Antibody variants against KhpA

The target is KhpA, a bacterial RNA-binding protein, taken here as this sequence: MRDLIEAIVKALVDRPEEVQIKEVIGDHAHVLELRVAKEDLGKVIGKGGAHASAIRTIMAAASGKEKKRYILEIIEF

The site spans strands, helices, a glycine-rich loop and the acidic end of the chain. The binder is an antibody Fv, whose heavy and light chains start as: VH: QVQLVQSGAEVKKPGASVKVSCKASGYDFTYLRSHWVRQAPGQGLEWMGYIYPFTGYTKYNEKFKGKATMTSDTSASTAYMELSSLRSDDTAVYYCARRGQGDYLPFSYWGQGTTVTVSS VL: DIVMTQSPSTLSASVGDRVTITCKASQSIQFFLAWYQQKPGKAPKLLISDADTLQSGVPSRFSGSGSGTEFTLTISSLQPDDFATYFCQQSFSSPKTFGQGTKLEIK

Residues are numbered sequentially along each chain, not by an antibody scheme. Binder residues are marked heavy or light. All structures and outcomes come from comparing computed models of the complex, and none is measured.

1. Light Thr53, in CDR-L2, only grazes target Gly48. Does mutating light Thr53 to Asp do anything to binding? Not really: the prediction is neutral, and the starting design remains the current lead. The aspartate also just grazes Gly48, so its charge appears to find no partner.

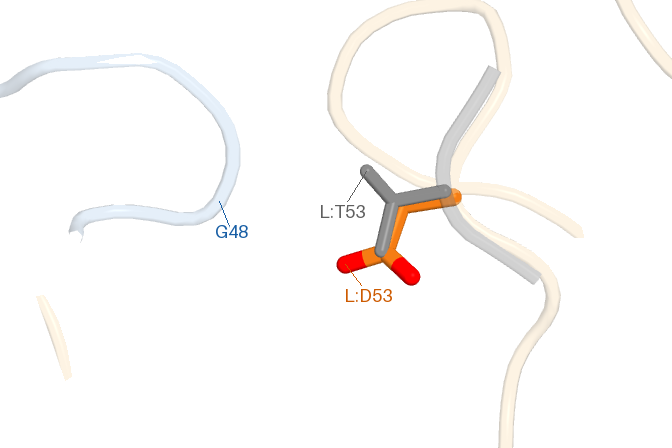
Light Thr53 to Asp beside target Gly48, with the old side chain in gray, the new one in orange and the target in blue. Throughout, dashed lines are the polar contacts of just the one model drawn; only those that persist from model to model count as bonds in the text.

2. Heavy Lys59, in CDR-H2, lies at the fringe of target Glu76 and Phe77. Is the candidate with heavy Lys59 to Arg a better binder than the current lead? No, they are predicted to be on par, so lysine stays. The arginine forms a hydrogen bond to the backbone of Glu76, which may only repay the cost of holding a flexible side chain still.

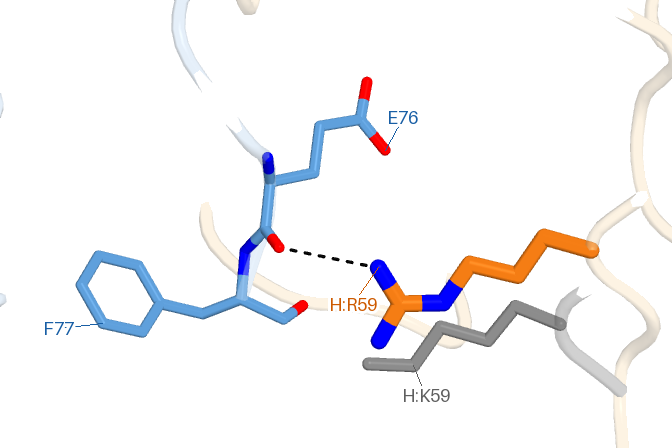
Heavy Lys59 to Arg, with target Glu76 and Phe77.

3. Heavy Tyr104, in CDR-H3, rests against target Leu41, Ile45, Ile75 and Glu76 and hydrogen-bonds to the backbone of Ile75 and Phe77. Is the interaction likely to be reinforced by heavy Tyr104 to Glu? Yes, the predicted gain is large, and this candidate becomes the current lead. The glutamate gives up the tyrosine's contacts and lies against target Gly48. Heavy Leu105 now meets target Ile45, and heavy Asp103 moves from target Ile45 and Ile74 to Ala52. Heavy Tyr31 leaves target His28, while heavy Arg99 comes near the like charge of target Arg56. The loop seems to settle differently, and an acid may suit this basic part of the target, though the contacts alone do not explain so large a gain.

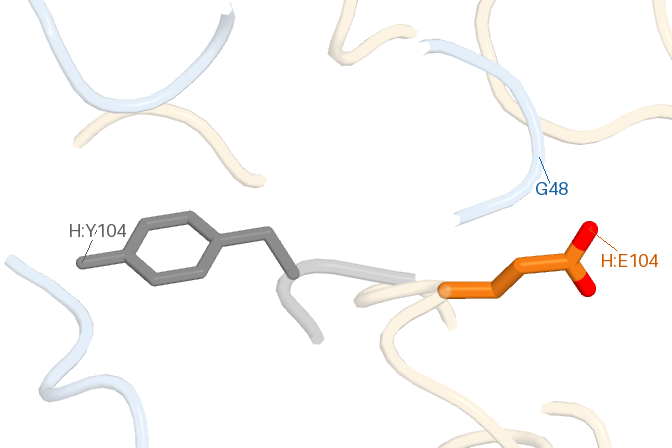
Heavy Tyr104 to Glu near target Gly48, with the old binder laid onto the new pose.

4. Light Phe31, in CDR-L1, covers target Gly42, Gly46 and Lys47. Does light Phe31 to Asn affect binding at all? Yes, it greatly weakens predicted binding and is not kept. The asparagine holds no steady contact with the target, and heavy Tyr31 and Asp103 lose their packing against target Ala29 and Ala52. Glycines leave the backbone exposed, and a flat ring probably covers that surface much better than a short amide.

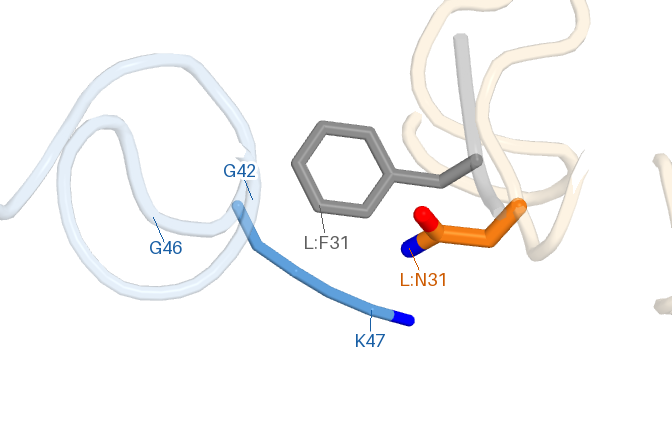
Light Phe31 to Asn, with target Gly42, Gly46 and Lys47.

5. Heavy Phe54, in CDR-H2, sits on target Val24, Gly26 and Val31. Does heavy Phe54 to Arg make a better binder than the current lead? No, it is predicted to make a far poorer one, and the lead stands. The arginine keeps Val31 and forms salt bridges with target Glu33 and Glu73, while heavy Tyr52 gains a hydrogen bond to Glu73. Packing against Val24 and Gly26 is lost, however, and the new polar contacts apparently cannot make up for uncovering this nonpolar patch.

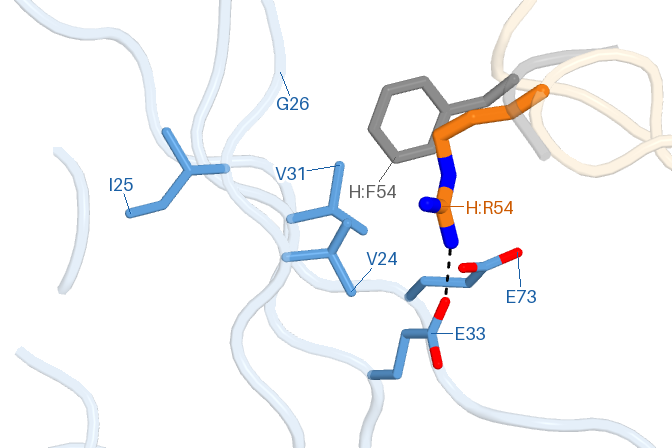
Heavy Phe54 to Arg, with target Val24, Gly26, Val31, Glu33 and Glu73.

6. Is heavy Phe54 to Ile, which replaces the same ring over target Val24, Gly26 and Val31, likely to reinforce the interaction? No, it is predicted to undermine it, so phenylalanine stays. The isoleucine leans on target Ile71 instead, and heavy Tyr31 trades target Val31 for Arg69. Being nonpolar seems insufficient here without the ring's reach and shape.

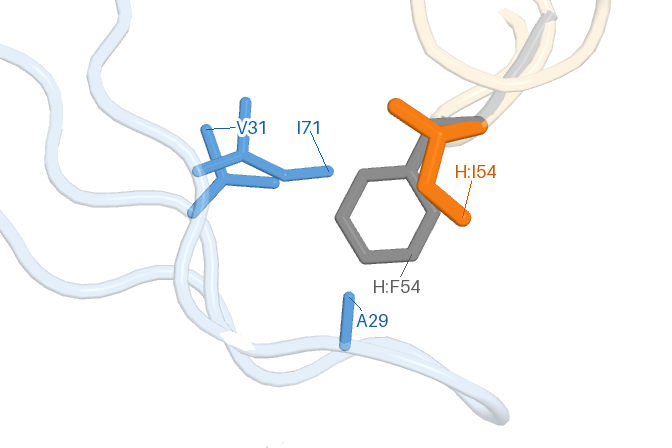
Heavy Phe54 to Ile near target Ala29, Val31 and Ile71, with the old binder laid onto the new pose.

7. Light Phe32, in CDR-L1, nestles against Leu41, Gly42 and Ile45 of a target helix. Does light Phe32 to Tyr make any difference to binding? Yes, modelled binding is much weaker, and the mutation is dropped. The tyrosine keeps Leu41 and Gly42 and hydrogen-bonds to the Gly42 backbone, but loses Ile45. Heavy-chain contacts shift too, with His35 and Arg99 reaching target Glu76. Making room for the hydroxyl may pull the ring off Ile45 and disturb the wider fit.

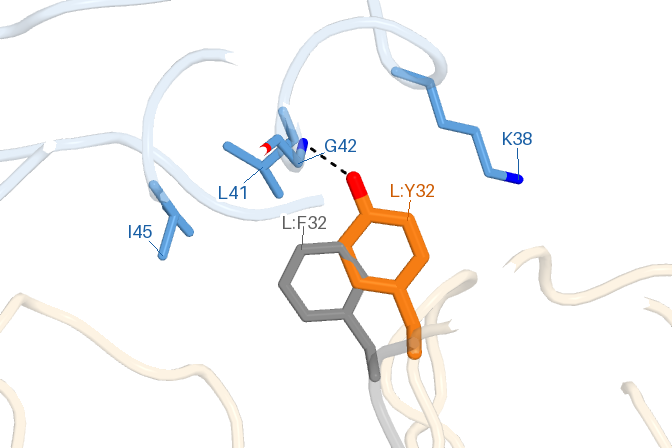
Light Phe32 to Tyr, with target Lys38, Leu41, Gly42 and Ile45.

8. Heavy Gly102, in CDR-H3, makes only glancing contact with target Arg56. Is the version with heavy Gly102 to Arg a better binder than the current lead? Yes, it is predicted to be, and it takes over as the lead. The arginine merely brushes target Gly48 and Gly49, so the contacts do not explain the gain. Replacing a flexible glycine might steady the loop.

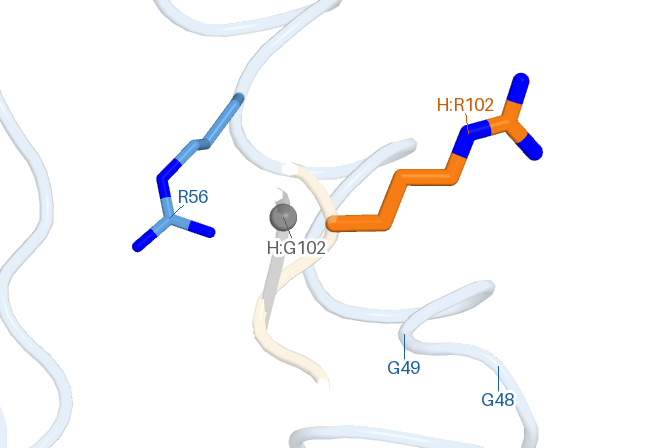
Heavy Gly102 to Arg, with target Gly48, Gly49 and Arg56.

9. Heavy Phe107, also in CDR-H3, has no lasting contact with the target. Is heavy Phe107 to Trp likely to strengthen the interaction? Yes, the prediction improves, and the mutation is carried forward. The tryptophan makes no lasting contact either, but heavy Arg33 gains a hydrogen bond to the backbone of target Ile74 and packs against Glu76, and heavy Glu104 reaches target Ile45. Heavy Asp103 lets go of target Ala52 and Arg56. The larger ring probably acts indirectly, by changing how the binder's loops sit.

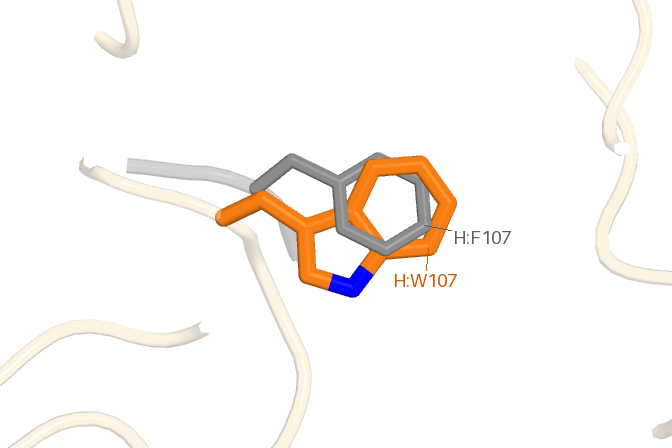
Heavy Phe107 to Trp, with no target residue close enough to be drawn.

10. Light Ser49, a framework residue, skims target Gly48. Does light Ser49 to Val do anything to binding? Yes, predicted binding falls sharply, and serine is retained. The valine skims Gly48 too, but heavy Arg33 loses its bond to the backbone of target Ile74, and heavy Tyr52 comes off target Glu73. A branched side chain may crowd its neighbours and shift the heavy chain's fit.

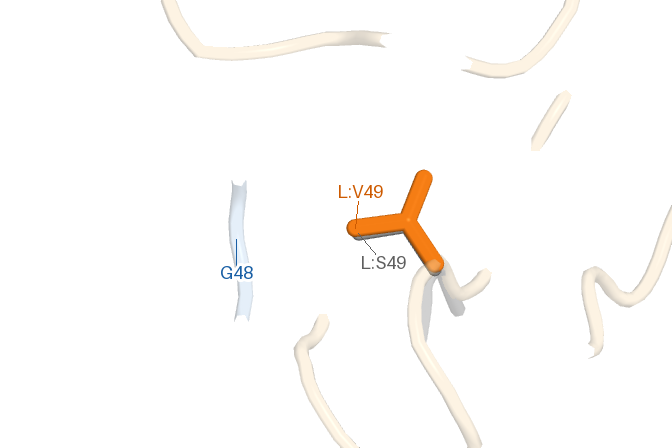
Light Ser49 to Val, with target Gly48.

11. Heavy Tyr52, in CDR-H2, lies against target Glu73. Does heavy Tyr52 to Asn give a better binder than the current lead? No, the computed binding is far poorer, so the lead is unchanged. The asparagine hydrogen-bonds to Glu73 instead of packing against it, and light Thr53 loses its packing with target Gly48. The ring's broad surface seems to be worth more than the new bond.

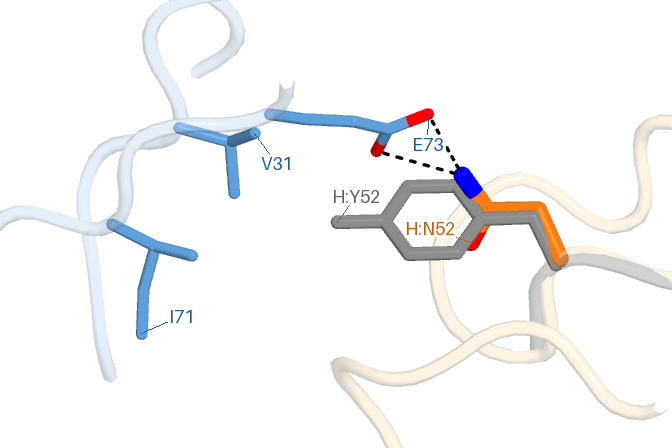
Heavy Tyr52 to Asn, with target Val31, Ile71 and Glu73.

12. Light Asp50, in CDR-L2, presses against target Lys47 and hydrogen-bonds to the Gly48 backbone. Is the interaction likely to be reinforced by light Asp50 to Leu? No, it is expected to be undermined, and aspartate stays. The leucine packs against Gly48 but cannot form the hydrogen bond, and light Asp52 loses its packing with Lys47. Heavy Arg33 and Glu104 both release target Ile74, although heavy Arg99 gains a salt bridge to target Glu73. A small acid probably suits the exposed backbone and lysine of this loop better.

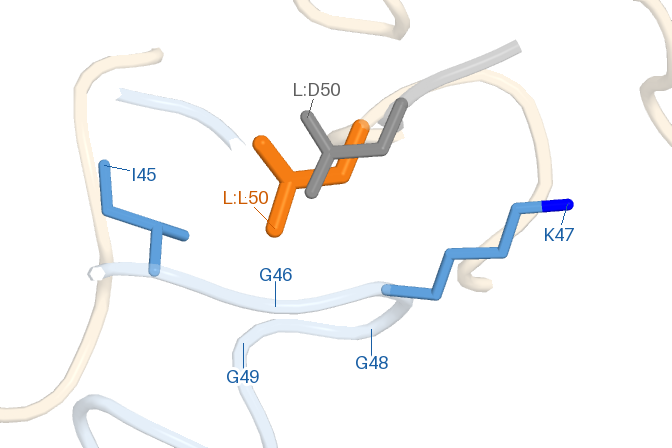
Light Asp50 to Leu, with target Ile45 through Gly49.

13. In the current lead, heavy Phe54 still spans target Val24, Gly26 and Val31. Does heavy Phe54 to Leu change binding at all? Yes, it weakens predicted binding and is set aside. The leucine keeps both valines but misses Gly26, and heavy Arg33 and Tyr52 lose their respective contacts with target Ile74 and Glu73. Arginine, isoleucine and leucine all fail to cover Gly26, which suggests that the flat ring is what spans the whole patch.

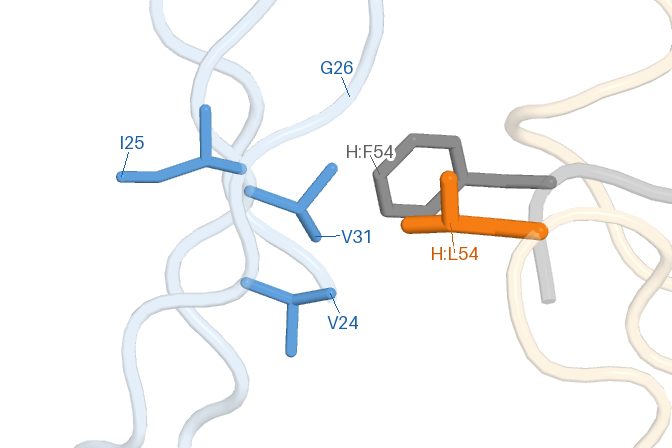
Heavy Phe54 to Leu, with target Val24, Ile25, Gly26 and Val31.

14. Light Phe32 still rests on target Leu41, Gly42 and Ile45. Is the candidate with light Phe32 to Leu a better binder than the current lead? No, the two are modelled as about equal, and the lead stays. The leucine only just reaches Leu41, and light Gln30 loses its bond to the Gly42 backbone. The contacts do not explain why this costs so little. Given the tyrosine result, the position seems to tolerate a smaller nonpolar group more readily than an added hydroxyl.

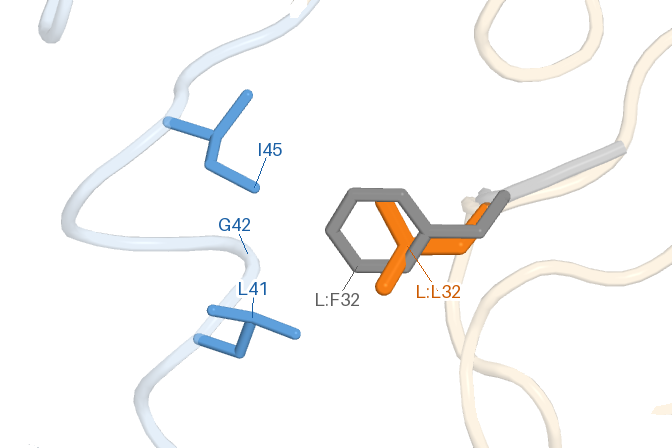
Light Phe32 to Leu, with target Leu41, Gly42 and Ile45.

15. Light Thr53 packs against target Gly48 in the current lead. Is light Thr53 to Ser likely to reinforce the interaction? No, the prediction leaves it much as it is, and threonine remains. The serine lightly touches target Lys47 and Gly48. As aspartate is also neutral here, this side chain probably contributes little.

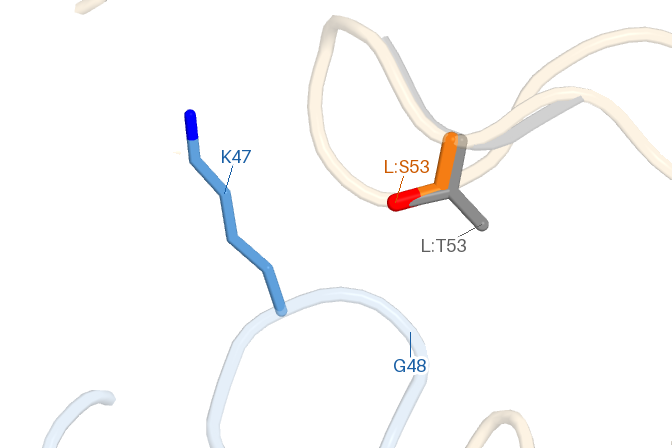
Light Thr53 to Ser, with target Lys47 and Gly48.

16. Heavy Leu105, in CDR-H3, contacts target Ile45 and Glu76. Does heavy Leu105 to Tyr have any effect on binding? Yes, computed binding weakens, so leucine is kept. The tyrosine meets the same residues, but light Lys96 loses its hydrogen bond to the backbone of target Phe77. The extra bulk may nudge the end of the target chain out of place.

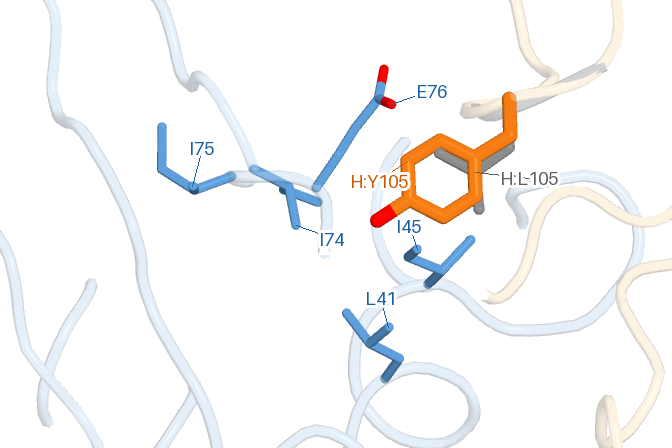
Heavy Leu105 to Tyr, with target Leu41, Ile45, Ile74, Ile75 and Glu76.

The best design overall carries heavy Tyr104 to Glu, heavy Gly102 to Arg and heavy Phe107 to Trp. It is predicted to bind far better than the start, with a confidently modelled interface. Its sequence is: VH: QVQLVQSGAEVKKPGASVKVSCKASGYDFTYLRSHWVRQAPGQGLEWMGYIYPFTGYTKYNEKFKGKATMTSDTSASTAYMELSSLRSDDTAVYYCARRGQRDELPWSYWGQGTTVTVSS VL: DIVMTQSPSTLSASVGDRVTITCKASQSIQFFLAWYQQKPGKAPKLLISDADTLQSGVPSRFSGSGSGTEFTLTISSLQPDDFATYFCQQSFSSPKTFGQGTKLEIK

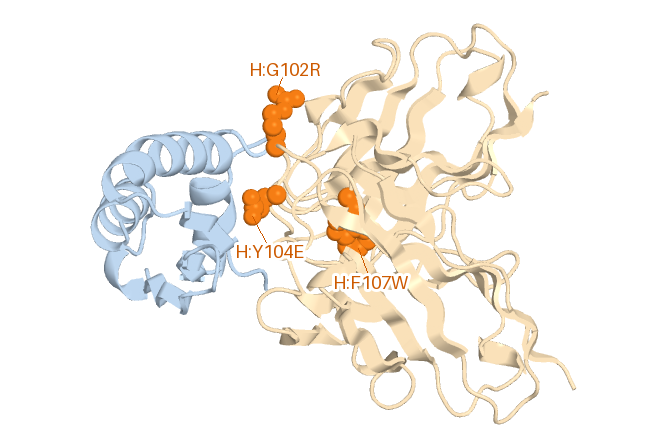
The whole final complex, with the target in pale blue, the binder in pale orange and the side chains that differ from the start as orange spheres.

What does KhpA want from a binder? The predictions favor aromatic rings at heavy 54, over target Val24, Gly26 and Val31, at heavy 52, against target Glu73, and at light 31, over target Gly42, Gly46 and Lys47. In heavy CDR-H3 they favor Glu104, which in the final model packs against target Ile45 and Ile74 and forms a salt bridge with Arg56, along with Leu105 beside it. Heavy Arg102 and Trp107 appear to help indirectly.

Complementary charges surround this packing. Light Asp50 and Asp52 face target Lys47, heavy Asp28 pairs with target Arg69, heavy Arg33 with target Glu73 and Glu76, and light Lys96 with target Glu76, although only light Asp50 is tested among these.

The predictions are indifferent to the mutations tried at light 53 and heavy 59, and accept phenylalanine or leucine at light 32. They disfavor tyrosine at light 32 or heavy 105, valine at light 49, leucine at light 50, and trading the key rings for aliphatic or polar side chains, even when a new hydrogen bond or salt bridge results.